A phenylalanine at the end of a helix, just ahead of two glycines, is the landmark of this site on a bacterial Fido domain-containing protein. The starting design, an 85-residue minibinder, gathered side chains from its second and third helices around that ring. All structures and binding outcomes described here were computed rather than measured.

Target: MIQFPTLEEALELHQNLIQHFGGTKGIRDPGLLESALFRPQTGYYKDLAQMAAALMESLLLNHPFVDGNKRTAFFLTDIFLRMNGWKIKIEPQVGYHFIKKNLTGAEVRLPQIDKWIRKHLRRLRSETVS

Starting binder: DDDDEVEEIKKKFLKLLKENGIDEITEDNFEKIMELIKNSEEEERDAFTYMFLKAVANGLIAGKKKEDAEKEYLKLLKKVIKKKQ

Computed backbone of the complex, before any changes:
Amino acid sequence: MIQFPTLEEALELHQNLIQHFGGTKGIRDPGLLESALFRPQTGYYKDLAQMAAALMESLLLNHPFVDGNKRTAFFLTDIFLRMNGWKIKIEPQVGYHFIKKNLTGAEVRLPQIDKWIRKHLRRLRSETVS
Amino acid sequence: DDDDEVEEIKKKFLKLLKENGIDEITEDNFEKIMELIKNSEEEERDAFTYMFLKAVANGLIAGKKKEDAEKEYLKLLKKVIKKKQ
Repeated sequence: MIQFPTLEEALELHQNLIQHFGGTKGIRDPGLLESALFRPQTGYYKDLAQMAAALMESLLLNHPFVDGNKRTAFFLTDIFLRMNGWKIKIEPQVGYHFIKKNLTGAEVRLPQIDKWIRKHLRRLRSETVS
Repeated sequence: DDDDEVEEIKKKFLKLLKENGIDEITEDNFEKIMELIKNSEEEERDAFTYMFLKAVANGLIAGKKKEDAEKEYLKLLKKVIKKKQ
């Protein structure tokens, strides 16, 4: 069964990102955050990568926080994947460039995010059954 | 162009660390690195946050095993268990 981030977990992650790395605290619209968290759970998406892409896209487009929406979108998506036994494996600078490019382009769309996630998706190897 | 921008972000982050006496990421300098990032301009702050967190997630912490570094990454992002003791 796929595990999804809760509202409380998303808020905690955002608060930690702001606390550790700076930015203005606050949520602009809690309904937009709830909508973004629910979107991957609607049954519309066929697999984990599409669900992750939906989560990332919705956080980027809905912009639910005062600040830190890009950081939250990426790291919450990575946490979602890790909750389900996967991760985004990339060189550090590559991930930020992808988010910045897609946020500033008119083409922040699920298919592009899905393709990018699938390219970098790797299985978590620790905790193997033995 | 994309390759140049990627390398420029990496170069800027490494320069920030070296100018502040940090040659490598260790558990002992997490707070200093985070404060340096926090004090950067907003645009660079996002990029440097990403650089630092992904480096930690990839196990680039001097003197730590990779699996222990992944635990540090998760601690920075969320407290998986908040126990009231």

Each variant was compared with the parent sequence, meaning the best design up to that point. Edits always refer to the binder.

## Variant 1: D2P

Against the target, the D2P form was predicted to perform worse than the parent sequence. Asp2, in the binder's first helix, had hydrogen-bonded to target His97 and formed a salt bridge with Lys101. Proline still rested against His97 but could make neither polar interaction, which probably explains the loss.

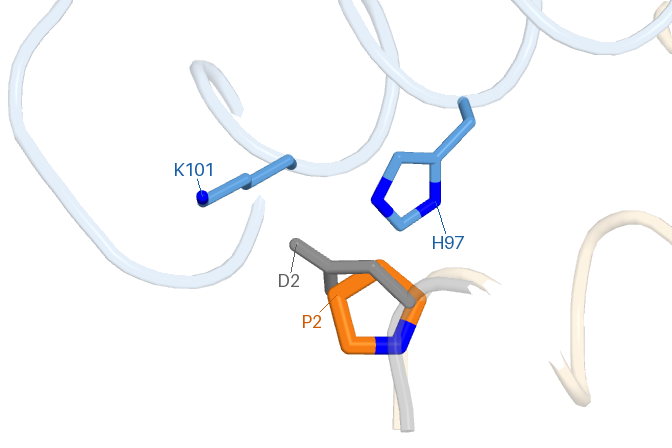
D2P beside target His97 and Lys101, with the old side chain in gray, the new one in orange and target residues in blue. Only one of the repeated predictions is pictured each time, with dashes for its possible hydrogen bonds; a bond that most other predictions lack is treated as absent in the text.

## Variant 2: A47V and Y50Q

After A47V and Y50Q, both in the third helix, the binder was expected to bind far more loosely. Ala47 had touched target Tyr96, whereas valine found no steady partner. Tyr50 had lain against target Phe74, Phe75, Gly95 and Tyr96, and glutamine kept only the phenylalanines. A polar amide seems a poor fit for that aromatic surface, although either edit could have contributed.

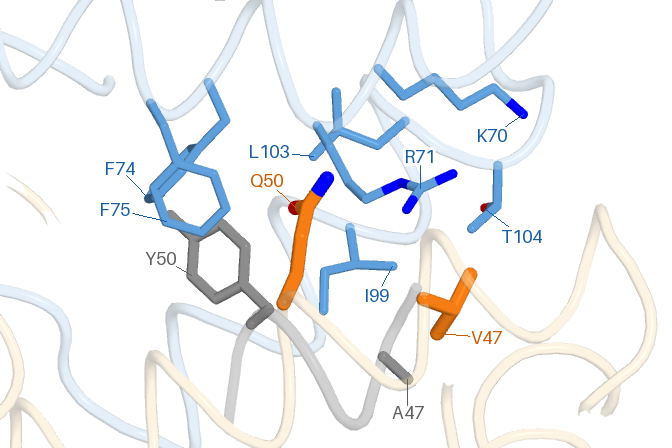
Y50Q and A47V, with target residues including Arg71, Phe74, Phe75 and Ile99.

## Variant 3: E42A

Given E42A, the binder was predicted to bind the target about as before. Glu42, in the third helix, had sat near the like charge of target Asp67, and alanine made no lasting contact. Any repulsion there was apparently too mild to matter, and the edit was not kept.

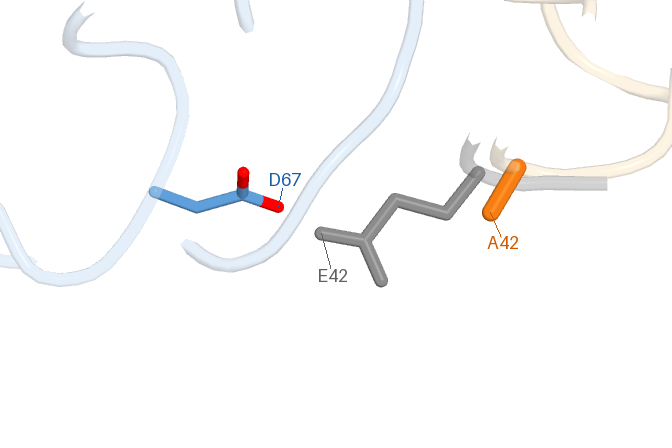
E42A near target Asp67.

## Variant 4: Y73K

The Y73K form performed far worse than the parent sequence in the prediction. From the fourth helix, Tyr73 had leaned on target Phe75 and Arg82 and hydrogen-bonded to Asp78. The variant could not be placed reliably on the target. Presumably lysine failed to replace the ring's packing, while also bringing positive charge toward Arg82.

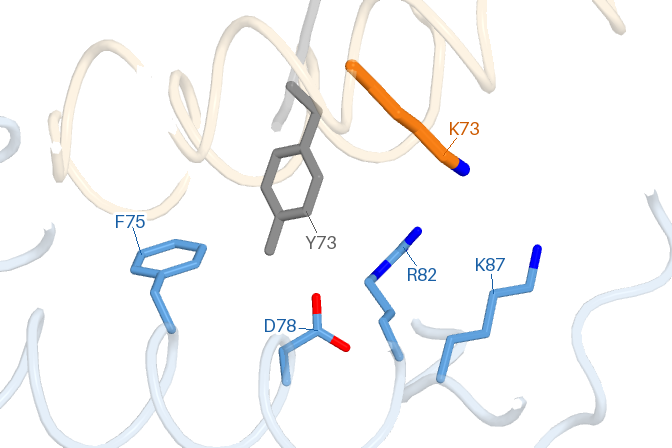
Y73K laid onto the earlier design's pose, with target Phe75, Asp78, Arg82 and Lys87.

## Variant 5: K54R and A57G

After K54R and A57G, modelled binding was looser. Lys54, in the third helix, had run along target Phe75, Ile90 and Pro92, pairing with Asp78 and hydrogen-bonding to the Ile88 backbone, close to the like charge of Arg82. Arginine kept the polar contacts but lost the packing on Phe75 and Ile90. Residue 57 only grazed target Arg82 either way, though glycine tends to weaken a helix, so both edits remained suspects.

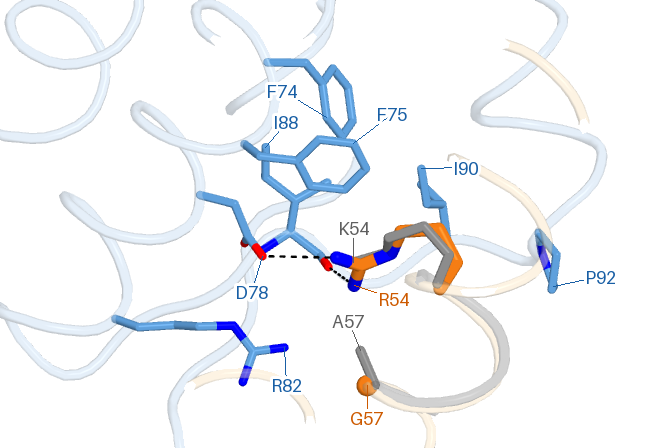
K54R and A57G, with target residues including Phe75, Asp78, Arg82 and Ile90.

## Variant 6: E70L and L76E

With E70L and L76E in its fourth helix, the binder was expected to bind much worse. Binder Glu70 had formed a salt bridge with target Lys87, while Leu76 had just brushed target Asn16 and His20. No dependable binding pose emerged. Leucine cannot make that bridge, but the new charge at position 76 may also have hurt.

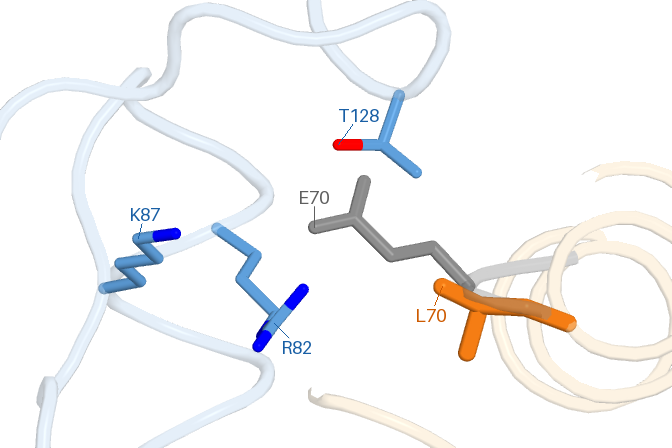
E70L with target Arg82, Lys87 and Thr128.

## Variant 7: K66M

The K66M form was predicted to fall short of the parent sequence. Lys66, in the fourth helix, had been close to target Lys87, Lys89 and Arg125, so removing its charge might have seemed helpful. Methionine found no steady contact, however, and binder Lys54 slipped off target Ile90. The local contacts do not readily explain the result.

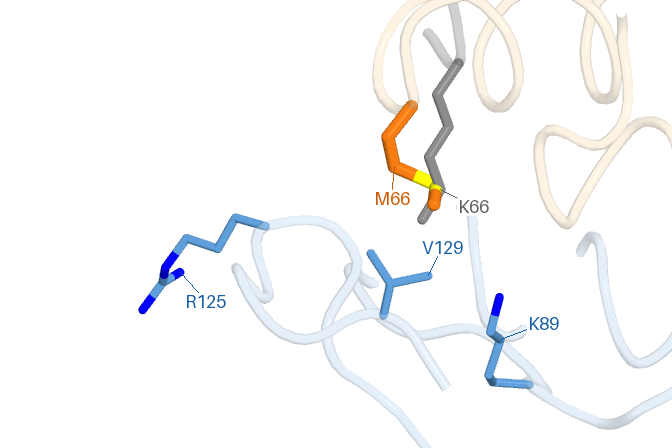
K66M near target Lys89, Arg125 and Val129.

## Variant 8: Y50K

After Y50K, the binder was expected to bind far more loosely. Where the tyrosine ring had met target Phe74, Phe75, Gly95 and Tyr96, there was now a flexible, charged side chain, and the complex could not be modelled with confidence. Burying a charge among those rings would probably be costly.

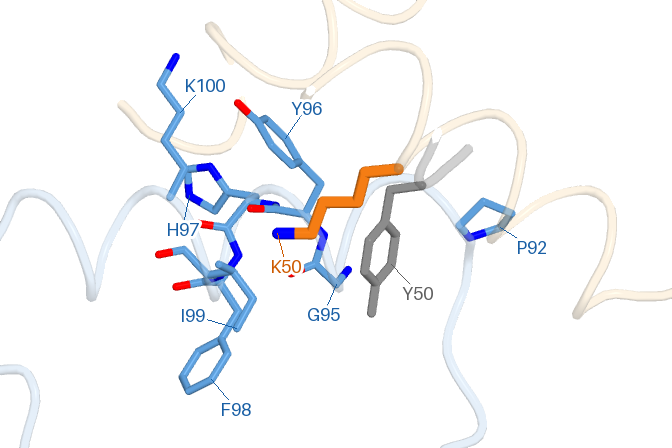
Y50K laid onto the earlier design's pose, with target residues including Gly95, Tyr96 and Ile99.

## Variant 9: M51L

Given M51L, the binder was predicted to bind much as it had. Methionine and leucine both reached from the third helix to target Pro92 and Gln93, so either hydrophobic side chain seemed adequate. The parent sequence stayed unchanged.

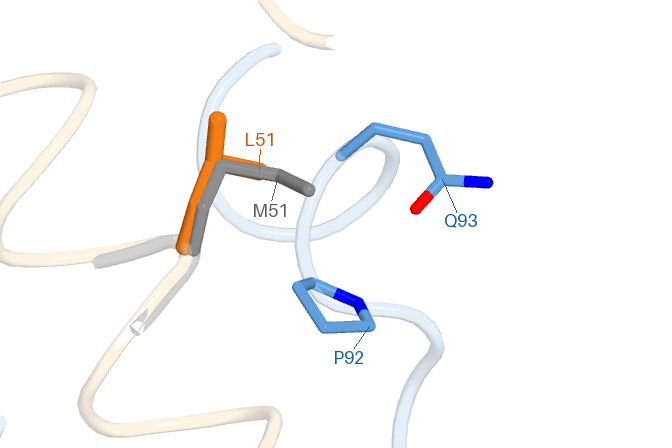
M51L against target Pro92 and Gln93.

## Variant 10: Y73T

Against the target, the Y73T form was computed to perform far worse than the parent sequence. Threonine still touched target Arg82 but lost the packing on Phe75 and the hydrogen bond to Asp78. The binder shifted, and its Leu77 came away from target Leu13 and Asn16. Together with Y73K, this suggested that tyrosine's ring and reach helped to seat the fourth helix.

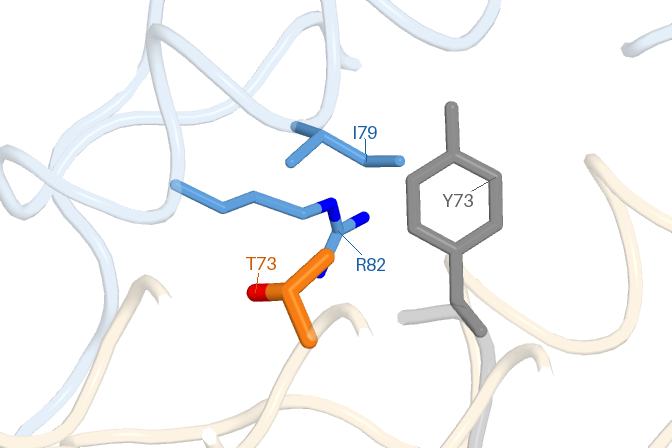
Y73T with target Ile79 and Arg82, the old binder laid onto the new pose.

## Variant 11: E70K

After E70K, predicted binding was far looser. The edit put a positive charge where glutamate had paired with target Lys87, and no trustworthy pose was found. Both substitutions at this position removed the acid, consistent with that salt bridge being important.

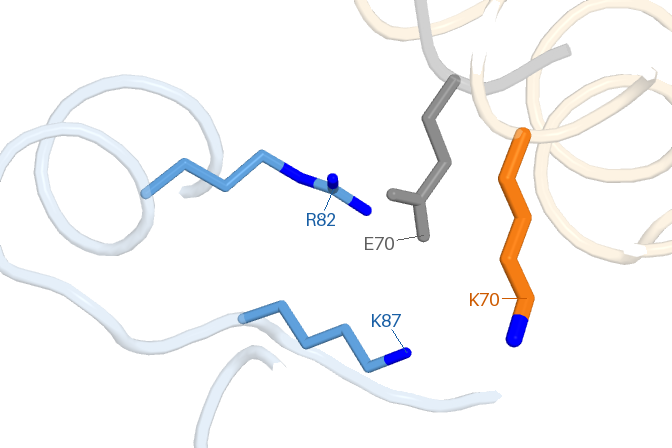
E70K with target Arg82 and Lys87.

## Variant 12: Y50F

Given Y50F, the binder was expected to bind the target better. Phenylalanine kept tyrosine's contacts with target Phe74, Phe75, Gly95 and Tyr96 and added Arg71 and Ile99. The hydroxyl had shown no hydrogen bond to the target, and removing it probably let the ring settle more snugly. This variant became the parent sequence.

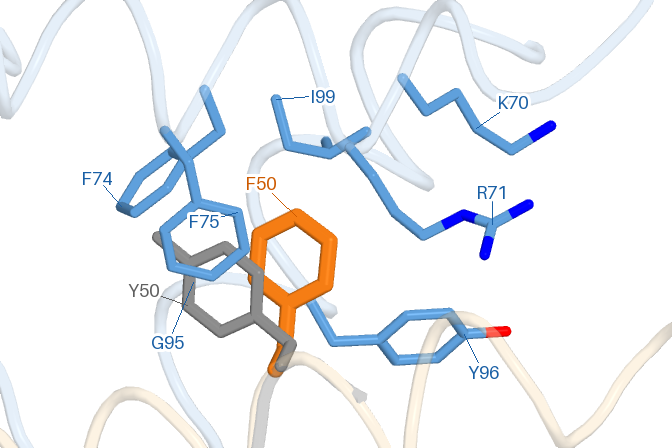
Y50F among target residues including Arg71, Phe74, Phe75, Tyr96 and Ile99.

## Variant 13: L60K

The L60K form was predicted to outperform the parent sequence. Neither leucine nor lysine at this loop position held a steady contact with the target, although binder Lys78 now touched target Ile79. Attraction to target Glu91 is conceivable, but the contacts leave the gain largely unexplained. L60K was carried forward with Y50F.

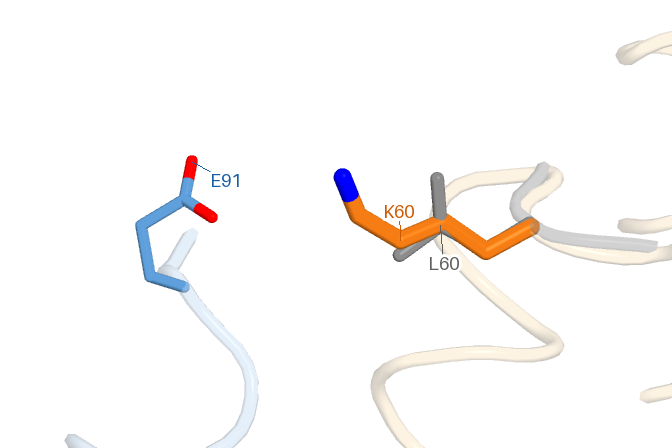
L60K with target Glu91.

## Variant 14: L76M

After L76M, the binder was expected to bind about as before. Leucine had only skimmed target Asn16 and His20, while the methionine form made a backbone hydrogen bond to His20. That bond, which needs no particular side chain, brought no evident benefit, and the edit was dropped.

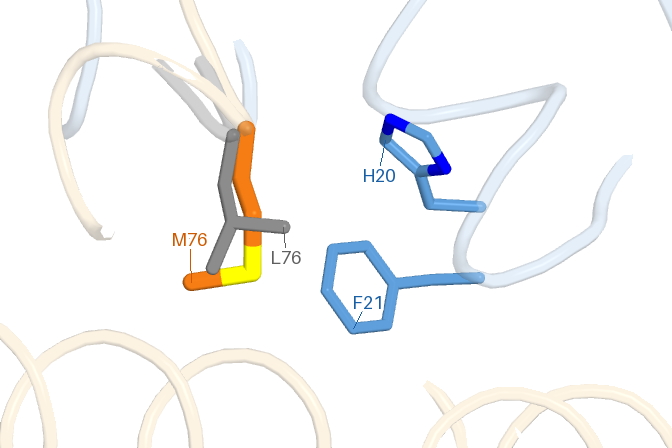
L76M beside target His20 and Phe21.

## Variant 15: I37W and Q85L

With I37W and Q85L, the binder was predicted to bind much worse. Like isoleucine, tryptophan in the second helix lay against target Phe21, and the terminal residue 85 had no steady contact in either form. Nearby contacts rearranged, with binder Arg45 gaining a salt bridge to target Asp67. The bulky indole may have crowded the residues around Phe21, but neither edit was tested alone.

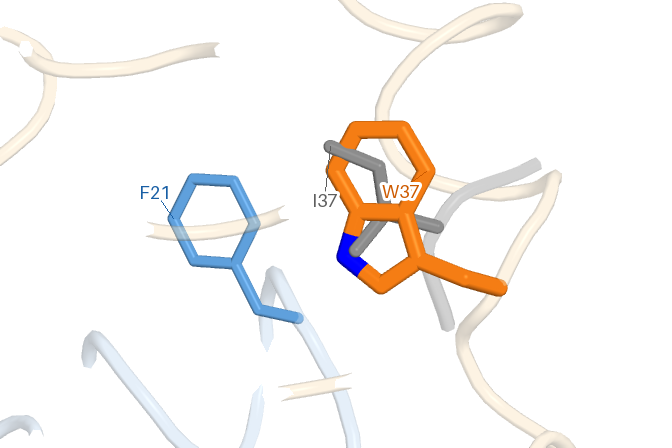
I37W against target Phe21.

## Variant 16: F50L

The F50L form fared worse than the parent sequence in the prediction. Leucine retained target Phe74, Phe75 and Tyr96 but lost Arg71, Gly95 and Ile99. Hydrophobicity alone was apparently insufficient, as the broad, flat ring had filled the pocket more completely.

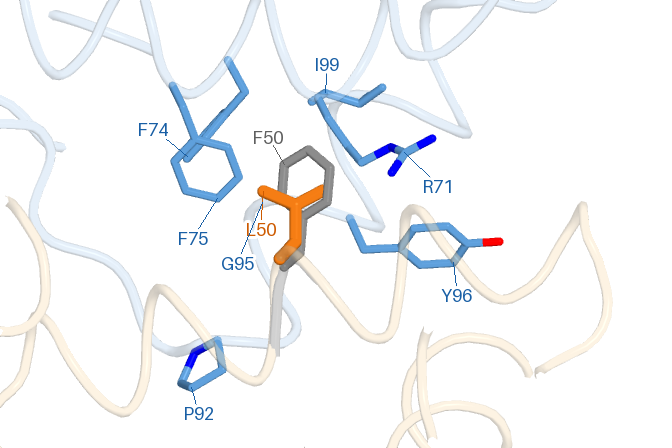
F50L with target residues including Arg71, Phe74, Phe75, Tyr96 and Ile99.

## Variant 17: A47V and F50K

After A47V and F50K, the binder was expected to bind far more loosely. The edits replaced the alanine against target Tyr96 and the ring in the neighbouring pocket, and the model gave no reliable placement. Lysine at position 50 had been similarly damaging alone, so this said little about valine.

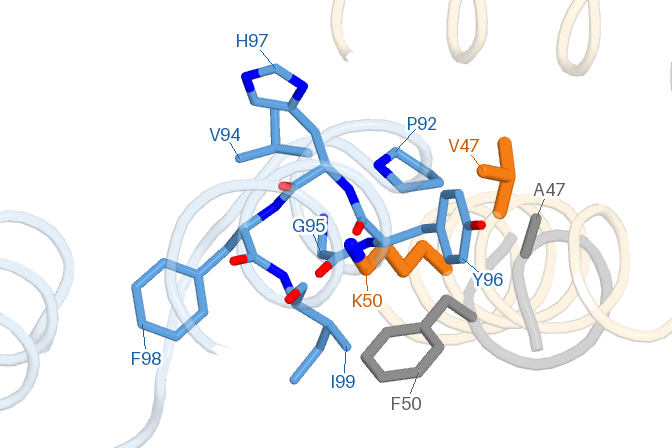
F50K and A47V laid onto the earlier design's pose, with target residues including Gly95, Tyr96 and Ile99.

## Variant 18: K38Y and N58Q

Given K38Y and N58Q, the binder was predicted to bind worse. Lys38, in the second helix, had hydrogen-bonded to the backbone of target Gln19. Tyrosine merely packed there, while keeping Phe21 and Gly22. Gln58 preserved asparagine's bond to the target Ile90 backbone. New salt bridges appeared elsewhere, but binder Leu77 left target Phe75. That loss and the missing hydrogen bond may have mattered, though the edits cannot be separated.

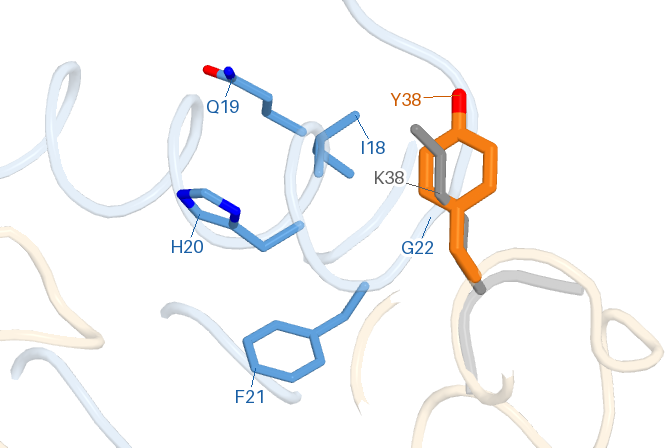
K38Y with target residues including Gln19, Phe21 and Gly22.

## Variant 19: M34K and K54M

Against the target, the form with M34K and K54M was predicted to perform better than the parent sequence. Lys34, in the second helix, kept methionine's packing on target His20 and Phe21 and added a hydrogen bond to His20. Met54 retained the packing on target Phe74, Phe75, Ile90 and Pro92. It gave up the Asp78 salt bridge and the Ile88 backbone bond, but no longer held a positive charge beside Arg82. As with K54R, packing may have counted for more than the bridge, although either edit could account for the gain. Both were kept.

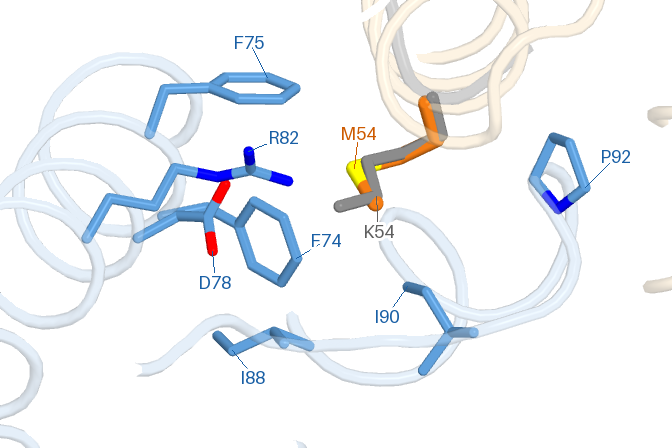
K54M with target residues including Phe74, Phe75, Asp78, Arg82, Ile90 and Pro92.

## The best design

That last variant was the best overall, combining M34K, Y50F, K54M and L60K. Its interface was modelled with confidence, and it was predicted to bind far better than the starting design.

Final binder: DDDDEVEEIKKKFLKLLKENGIDEITEDNFEKIKELIKNSEEEERDAFTFMFLMAVANGKIAGKKKEDAEKEYLKLLKKVIKKKQ

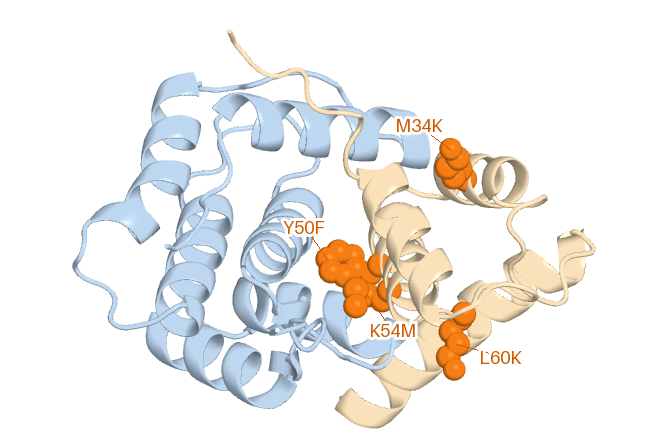
The final complex, with the target in pale blue, the binder in pale orange and side chains that differ from the start as orange spheres.

## What the target wants

The predictions favored an aromatic ring at binder position 50, with phenylalanine the best of those tried, in the pocket formed by target Arg71, Phe74, Phe75, Gly95, Tyr96 and Ile99. They also favored tyrosine at 73, spanning target Phe75, Asp78 and Arg82, glutamate at 70 opposite target Lys87, and aspartate at 2 beside target His97 and Lys101.

Target Phe21 was best served by a design with Lys34, Ile37 and Lys38 around it, and the surface near Ile90 and Pro92 by one with Met54, though these preferences came from paired edits. Lysine was favored at 60 and 66 for unclear reasons, while positions 42, 51 and 76 tolerated alanine, leucine and methionine, respectively.

Above all, the predictions argued against a charged or smaller side chain at 50, losing the ring at 73, and reversing the charge at 70.